# Designing a minibinder for a Hyphomicrobiales response regulator

How does a small protein grip a surface where oily side chains sit among charged ones? Covering the oily groups releases water, but burying a charge without a partner is costly. Our target, a response regulator from Hyphomicrobiales, poses this problem to a 94-residue minibinder.

Target sequence: MSSSAASLAGRAILLVEDDYFIVKDLRRQFERDGATVIGPASNVPDALDLVRLSPRIDAAVLDINLQGEMVFPVADALAERGVPFVFATGYDAAVIPPQHGAIRHCSKPVNPSSLAEVLFG

Starting binder: GYYEKTPEEVEEILREIERGGDDEEILRRLKEVRKEIRFELHEARERARFEPERSRRIIRNLERQLEIANRLQRKYVRRAMRRQGFPPPPYFIN

A model of the two together, with the target as the first chain:
């Protein structure tokens, strides 16, 4: 299958998401694919701490609307470290500021195979 | 709808949810409450240009309700994640 071009296996993936059921589903899917989940962080301060303190982050998935906080400071910190990331958007669509408009984004629910292609393909 | 309820009435609904199940059931029911409040908040914001005074009061009320529900959701997310073996978030030490 063409998904062999990119894989999450062996990757450390930061999740920034406040919905427990989404996190539980993604953790299960990522672990099934051989990835390790960092965090998850349910708010911007915790996510910033993880970006600063975690020795290895291979990629991140960022929920745009984190309990009414905008996730963009986390995106800036990841960009400074050179960590690739995607924005996860809900059905109720958030407007992404122009400075982040080139960043790839995925509709929820996030699919690990599609994520690997977007982040590492 | 939630726009007709006081924050105190919402707190009572949330207390009933807390008494009614384990952490995952609480989170499932909180997700539905938060979804409804967010929907009504969206509708109130769309109406604000037509009914600014009434809509402003409704928006403020729904925002308070949502904050109450968000605090409770954060509590139970942290509890449920600890049970799943996720470490607590690191504290910022400066």
């Amino acid at each position: 299958m063409s998904s062999s071009a990119a894989s999450l296996a062996g990757r450390a993936i930061l999740l920034v998401e406040d919905d427990y059921f989404i996190v539980k589903d993604l953790r299960r899917q990522f672990e099934r694919d051989g990835a390790t989940v960092i965090g998850p962080a349910s708010n911007v301060p915790d996510a910033l701490d993880l970006v600063r303190l975690s020795p290895r982050i291979d990629a991140a998935v960022l929920d745009i609307n984190l309990q009414g906080e905008m996730v963009f400071p986390v995106a800036d910190a990841l960009a400074e470290r050179g960590v690739p990331f995607v924005f996860a958007t809900g059905y109720d669509a958030a407007v992404i500021p122009p400075q982040h408009g080139a960043i790839r984004h995925c509709s929820k629910p996030v699919n690990p195979s599609s994520l690997a292609e977007v982040l590492f393909g | 709808g939630y726009y007709e309820k006081t924050p105190e009435e919402v707190e009572e609904i949330l207390r009933e949810i807390e008494r009614g199940g384990d952490d995952e059931e609480i989170l499932r029911r909180l997700k539905e409450v938060r979804k409804e409040i967010r929907f009504e908040l969206h509708e109130a914001r769309e109406r604000a240009r037509f009914e600014p005074e009434r809509s402003r009061r409704i928006i403020r009320n729904l925002e308070r309700q949502l904050e109450i529900a968000n605090r409770l959701q954060r509590k139970y997310v942290r509890r449920a994640m600890r049970r799943q073996g996720f470490p607590p978030p690191p504290y910022f030490i400066n």

Every structure here is a model, and every verdict on binding is computed, with nothing measured at the bench. Each step makes replacements in the working design, the best binder so far, which initially has no reliable placement on the target.

## Step 1

What do K31L in the binder's helix 2 and Q73L, R74K and Q84W in helix 3 do? The original residues have no known partners.

Prediction: The calculation disfavors the set. Extra hydrophobic surface yields no credible docking, so contacts cannot explain the decline.

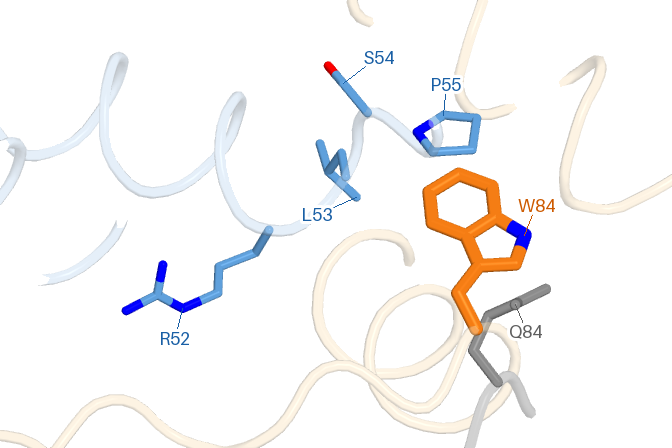
Q84W near target R52, L53, S54 and P55, with the old side chain gray, the new orange and the target blue. These views use one predicted model apiece and draw its polar contacts as dashes; the discussion ignores those that don't recur across predictions.

## Step 2

What about two polar replacements, L27N and Q84R, again without established contacts?

Prediction: The calculation is indifferent. The binder remains unplaced, and the working design stays.

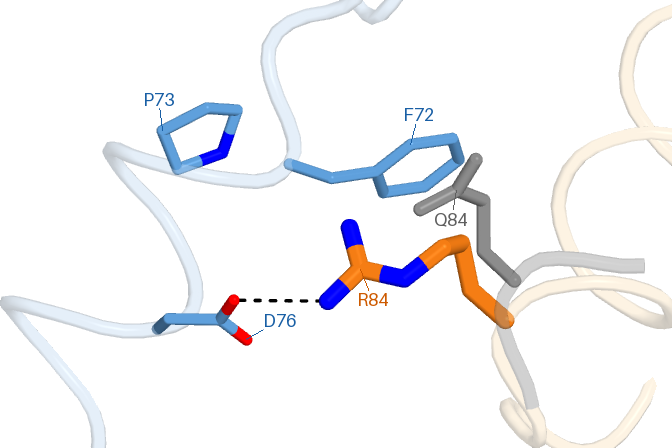
Q84R near target F72, P73 and D76.

## Step 3

E24L removes a negative charge from helix 2, while R78K keeps a positive one on helix 3. How does the undocked binder respond?

Prediction: This pair is disfavored, with no trustworthy complex to show why.

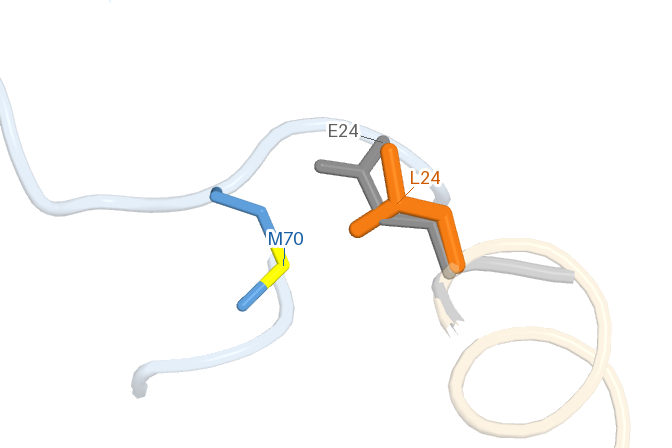
E24L near target M70.

## Step 4

Does the loop after helix 3, so far without partners, respond to F86Y and P87K?

Prediction: The pair is neither favored nor disfavored. An added hydroxyl and a freer backbone leave the docking uncertain.

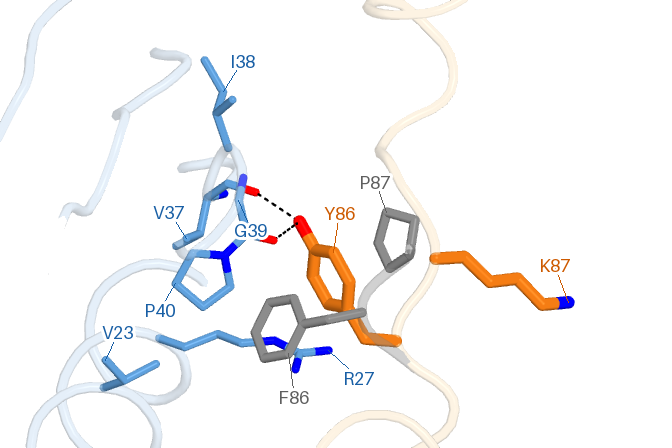
F86Y and P87K near target V23, R27 and V37 through P40.

## Step 5

What if the still unplaced helix 3 gains an acid and a large ring through Q73E and M81W?

Prediction: The calculation sees essentially no change. Binder E73 hydrogen-bonds to target Q67, and W81 lies against target Y20, V23 and P40, but these contacts bring no advantage and neither replacement is kept.

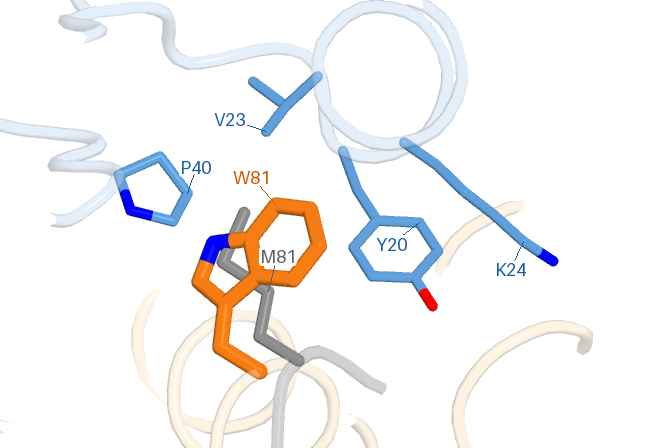
M81W near target Y20, V23, K24 and P40.

## Step 6

How do E24Q, L27F, A80G and M81Q fare, at positions with no defined contacts in the working design?

Prediction: They are disfavored, and no convincing complex forms. Glycine may weaken helix 3, though that is only an inference.

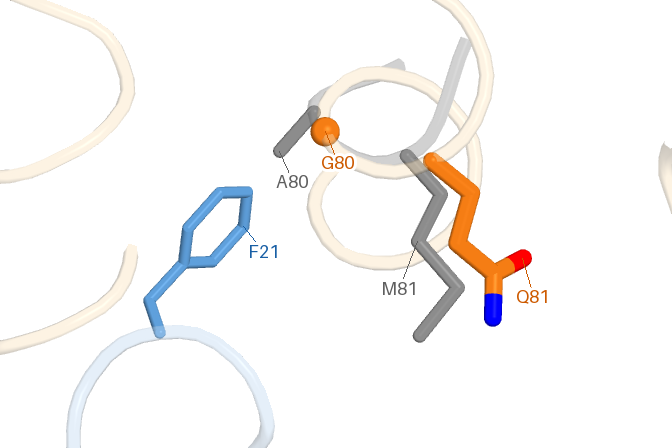
M81Q and A80G near target F21.

## Step 7

R34K swaps one base for another, and F86L trades a ring for a branched chain. With no partners established, will either matter?

Prediction: The calculation disfavors the pair. Placement stays unreliable, leaving the cause open.

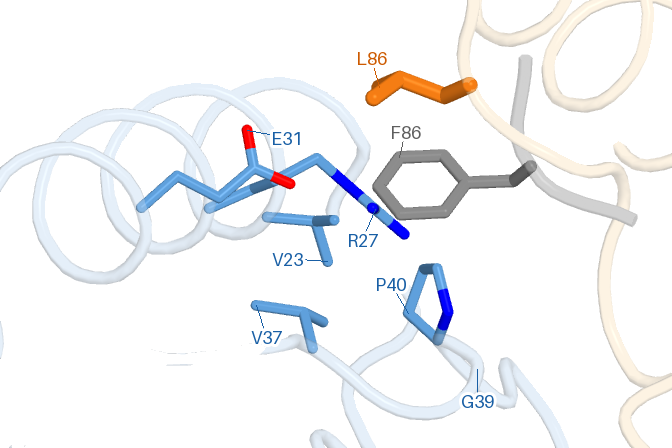
F86L near target V23, R27, E31, V37 and P40.

## Step 8

What happens when L27N and Q73E meet in the undocked working design?

Prediction: They make no appreciable difference. The binder fails to settle, so E73 alone evidently cannot secure the contacts of step 5.

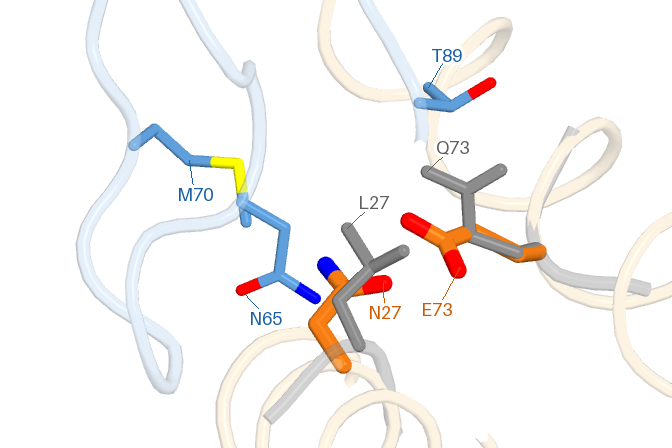
L27N and Q73E near target N65, M70 and T89.

## Step 9

V77F enlarges one partnerless side chain on helix 3, and Q84N shortens another. What follows?

Prediction: The pair is strongly favored by the calculation and enters the working design. The binder now docks, with F77 against target D18, Y20, V23, P40 and S42. Binder N84 hydrogen-bonds to target Y20 and makes a backbone hydrogen bond with target R27. The ring plausibly anchors the helix on a largely nonpolar patch while the amide orients it, although their contributions cannot be separated.

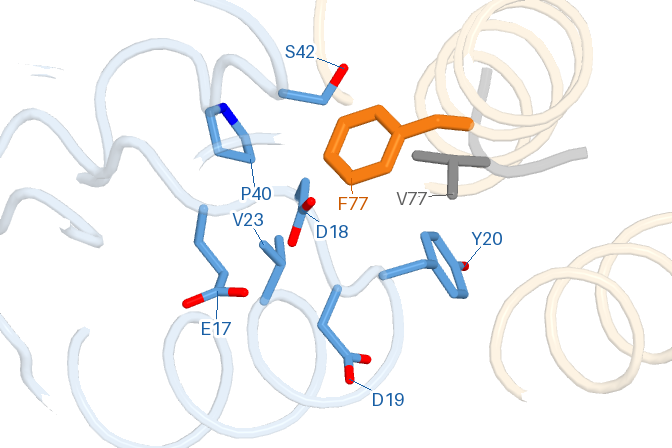
V77F near target E17 through Y20, V23, P40 and S42.

## Step 10

What do E24W, L27Y, R74N and F86Y do? Binder E24 touches target Y20 and F21, hydrogen-bonding to the former, and forms a salt bridge with target K24. Binder L27 meets target Y20, R74 reaches target N43 and Q67, and F86 covers target R27, V37 and P40.

Prediction: The calculation strongly disfavors them, and reliable docking vanishes. Larger rings may crowd helix 2, while asparagine lacks arginine's reach.

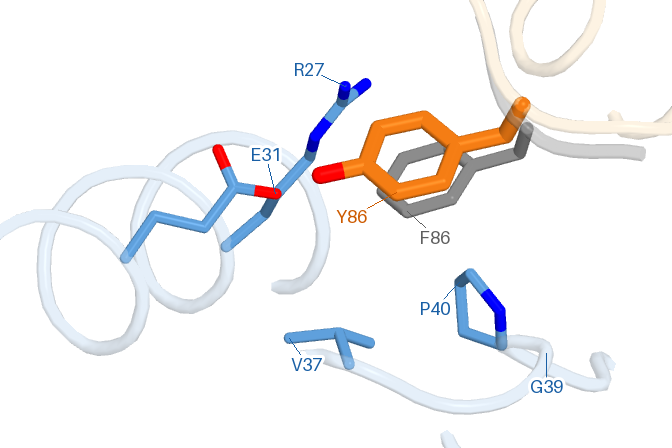
F86Y near target R27, E31, V37, G39 and P40.

## Step 11

Consider the aliphatic set E24L, F86I, P87I and Y91I. Binder E24 and F86 have the contacts just described, P87 grazes target G39, and Y91 rests on target L53. How does it fare?

Prediction: It is heavily disfavored. The binder shifts, with I86 moving to target Y20, K24 and R27, I87 still grazing and I91 disengaged. Binder L24 keeps its aromatic neighbors but has no polar bonds, and N84 loses its bond to target R27. Nonpolar packing apparently fails to repay these losses.

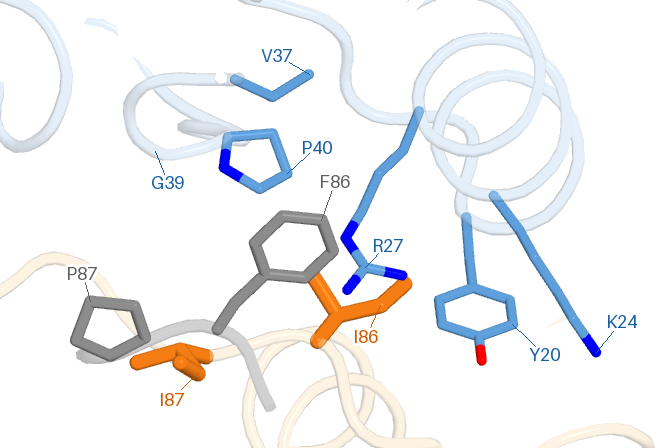
F86I and P87I near target Y20, K24, R27, V37, G39 and P40.

## Step 12

Binder M81 lies on target Y20, V23 and P40, next to the patch under F86. What comes of M81T with F86Y?

Prediction: The calculation favors the pair, and both are carried forward. Binder T81 retains target Y20 and P40 and gains a backbone hydrogen bond with target R27. Binder R83 forms a salt bridge with target E31, though it also approaches the like-charged R27. Meanwhile Y86 has no steady contact and N84 loses both hydrogen bonds, so the contacts do not clearly explain the gain.

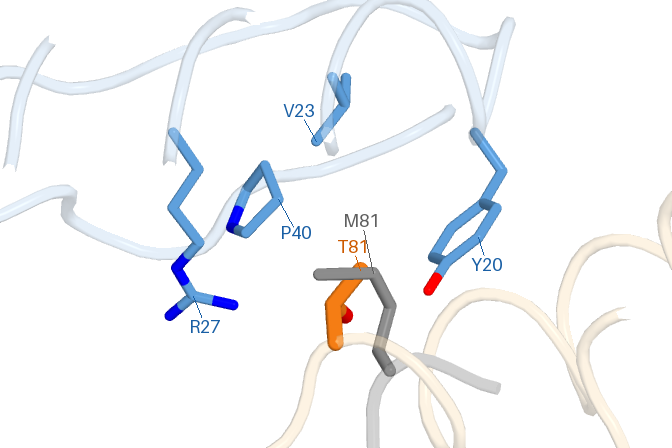
M81T near target Y20, V23, R27 and P40.

## Step 13

What about R34Q, Q73S, F77I and Y91F? Binder R34 pairs with the charge of target D18, and Q73 bonds to that residue's backbone. Binder F77 spans target Y20, V23 and P40 through S42, while Y91 is now free.

Prediction: This set is strongly disfavored, leaving no dependable complex. Isoleucine, like the original valine, may be too small at 77, but the partners of target D18 also change.

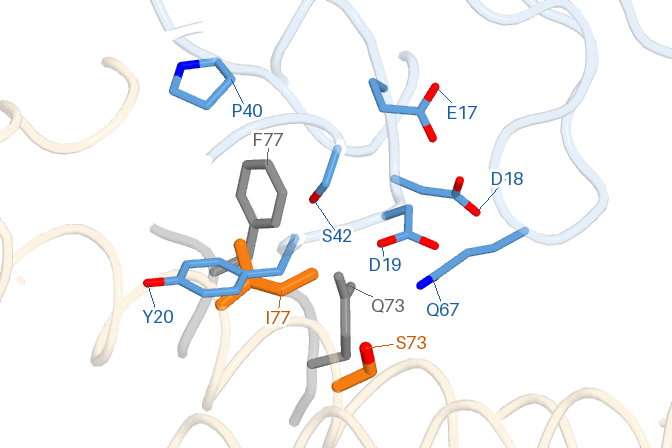
F77I and Q73S near target E17 through Y20, P40, S42 and Q67.

## Step 14

Binder L27 sits against target Y20 and F21, and R74 against target N43. How do L27Y and R74S compare?

Prediction: The calculation disfavors them by a wide margin, and the docking dissolves. As in step 10, a ring at 27 accompanies a shorter residue at 74, so either could be responsible.

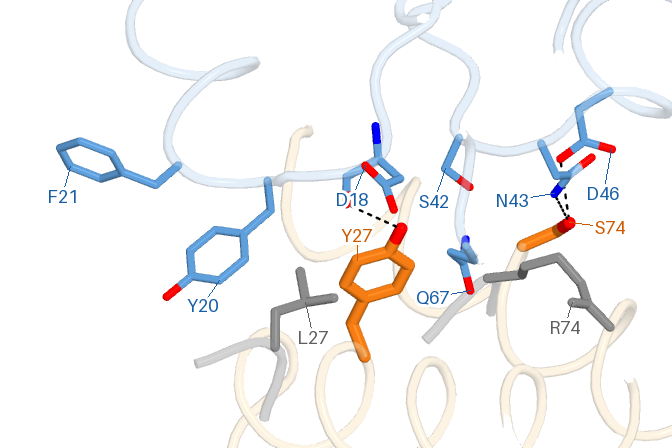
L27Y and R74S near target Y20, F21, N43, D46 and Q67.

## Step 15

What do I13L, Q73N, P87K and P88L offer? Of the old residues, only Q73 has a steady contact, with the backbone of target D18.

Prediction: They are favored, and all four join the working design. The binder shifts, N73 preserves the bond, and L13 stays clear of the target. Binder K87 touches target T36 and pairs backbone to backbone with target G39, which L88 also contacts. Binder N84 and G85 take over backbone bonding with target R27 from T81, Y86 reaches target V23, and E24 loses its bond to target Y20.

Proline lacks a backbone NH and restricts the chain, so removing two may let the loop follow the target. Changing position 87 without 88 gave no gain in steps 4 and 11.

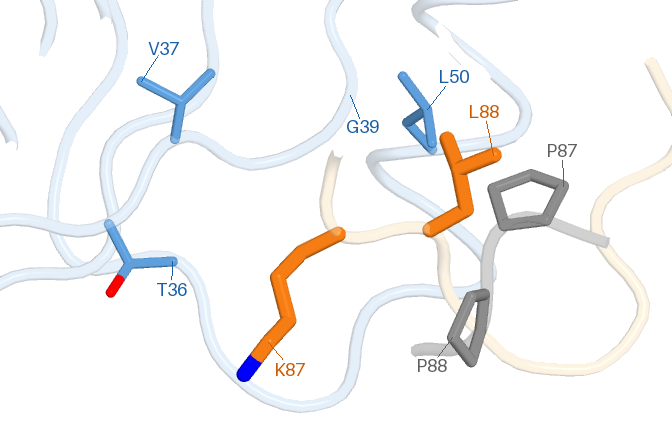
P87K and P88L near target T36, V37, G39 and L50.

## Step 16

Binder N73 holds the backbone of target D18, and Y86 now covers target V23, R27, V37 and P40. What if N73R and Y86R put arginine at both?

Prediction: The calculation disfavors this. In a shifted complex, R73 bonds to target S42 and R86 disengages, perhaps repelled by target R27. Binder E24 and T81 regain their earlier hydrogen bonds, but N84 and G85 release target R27, and F77 leaves target D18.

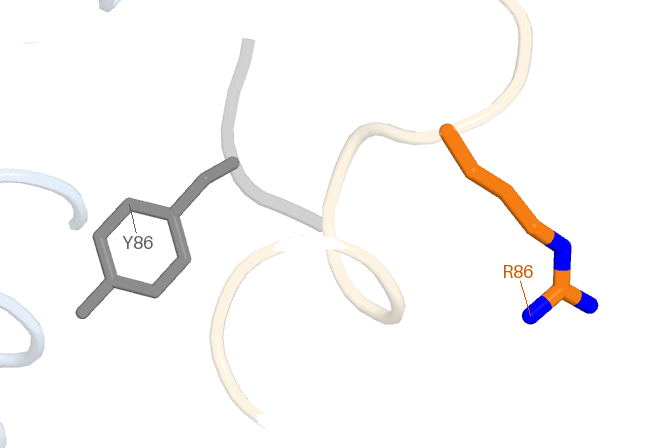
Y86R, with no target residue close enough to be drawn.

## Step 17

How do R34L and A80W fare, given that binder R34 pairs with target D18 and A80 touches target Y20?

Prediction: They are sharply disfavored. Binder W80 reaches target Y20, V23 and K24, but L34 finds no partner. Binder L27 and R28 leave target F21, and N73 releases target D18. The ring may wedge the surfaces apart just as a salt bridge is removed.

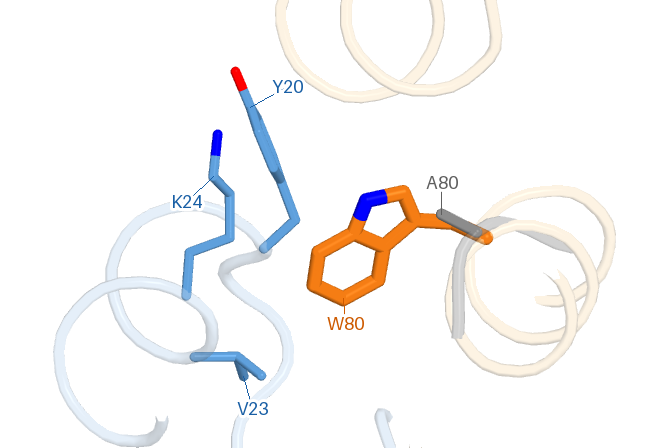
A80W near target Y20, V23 and K24.

## Step 18

What results from E24L, L27R, N70Y and R74Q? Binder E24 and L27 flank target Y20 and F21, with E24 also pairing with target K24. Binder N70 touches target Q67, while R74 bonds to it and meets target N43.

Prediction: The calculation strongly disfavors the set, and no credible docking survives. Disturbing both helices probably removes too much support.

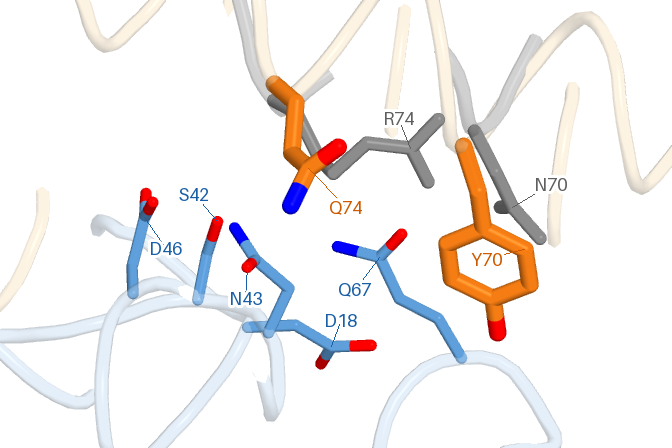
N70Y and R74Q near target D18, S42, N43, D46 and Q67.

## Step 19

E24K reverses the charge facing target K24, and P90A alters a residue that just brushes target L53. What is the effect?

Prediction: The pair is disfavored. Binder A90 has no steady contact, and the salt bridge gives way to two neighboring lysines, whose repulsion is the likelier cause.

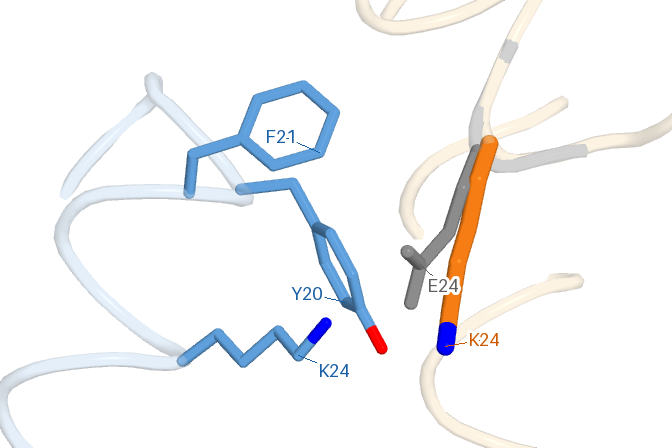
E24K near target Y20, F21 and K24.

## What the target wants

The best design comes from step 15 and carries I13L, Q73N, V77F, M81T, Q84N, F86Y, P87K and P88L. The calculation favors it strongly over the start and models its interface confidently.

Final binder: GYYEKTPEEVEELLREIERGGDDEEILRRLKEVRKEIRFELHEARERARFEPERSRRIIRNLERQLEIANRLNRKYFRRATRRNGYKLPPYFIN

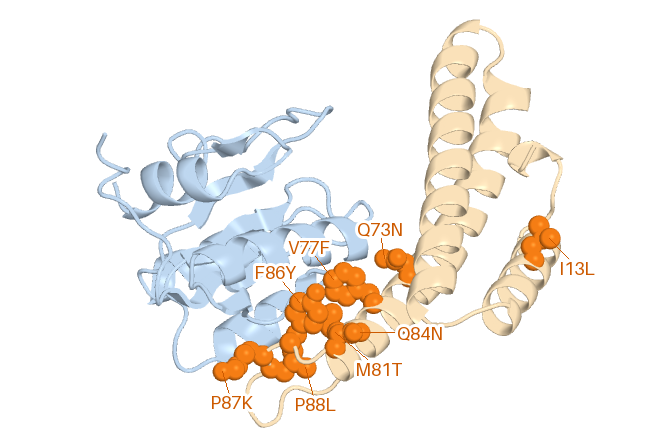
The final complex, with the target pale blue, the binder pale orange and replaced side chains as orange spheres.

The predictions favor an aromatic ring at binder position 77, over target Y20, V23 and P40, with compact residues at 80 and 81 and leucine at 27 against target Y20 and F21. Around this center they favor complementary charges: binder E24 with target K24, K31 with target D19, R34 with target D18, and R78 with target D46. Binder N73, R74 and N84 supply hydrogen bonds to target D18, Q67 and Y20, respectively.

In the binder's loop, the preferred arrangement has a ring at 86 and a backbone free to meet target G39, with P89 and F92 covering target L50 and L53.

Replacements came in groups, so individual preferences remain inferences. The predictions argue against bulky rings at binder positions 27 and 80, shortening R74, removing the charges at 24 and 34, and placing positive side chains opposite target K24 or at position 86.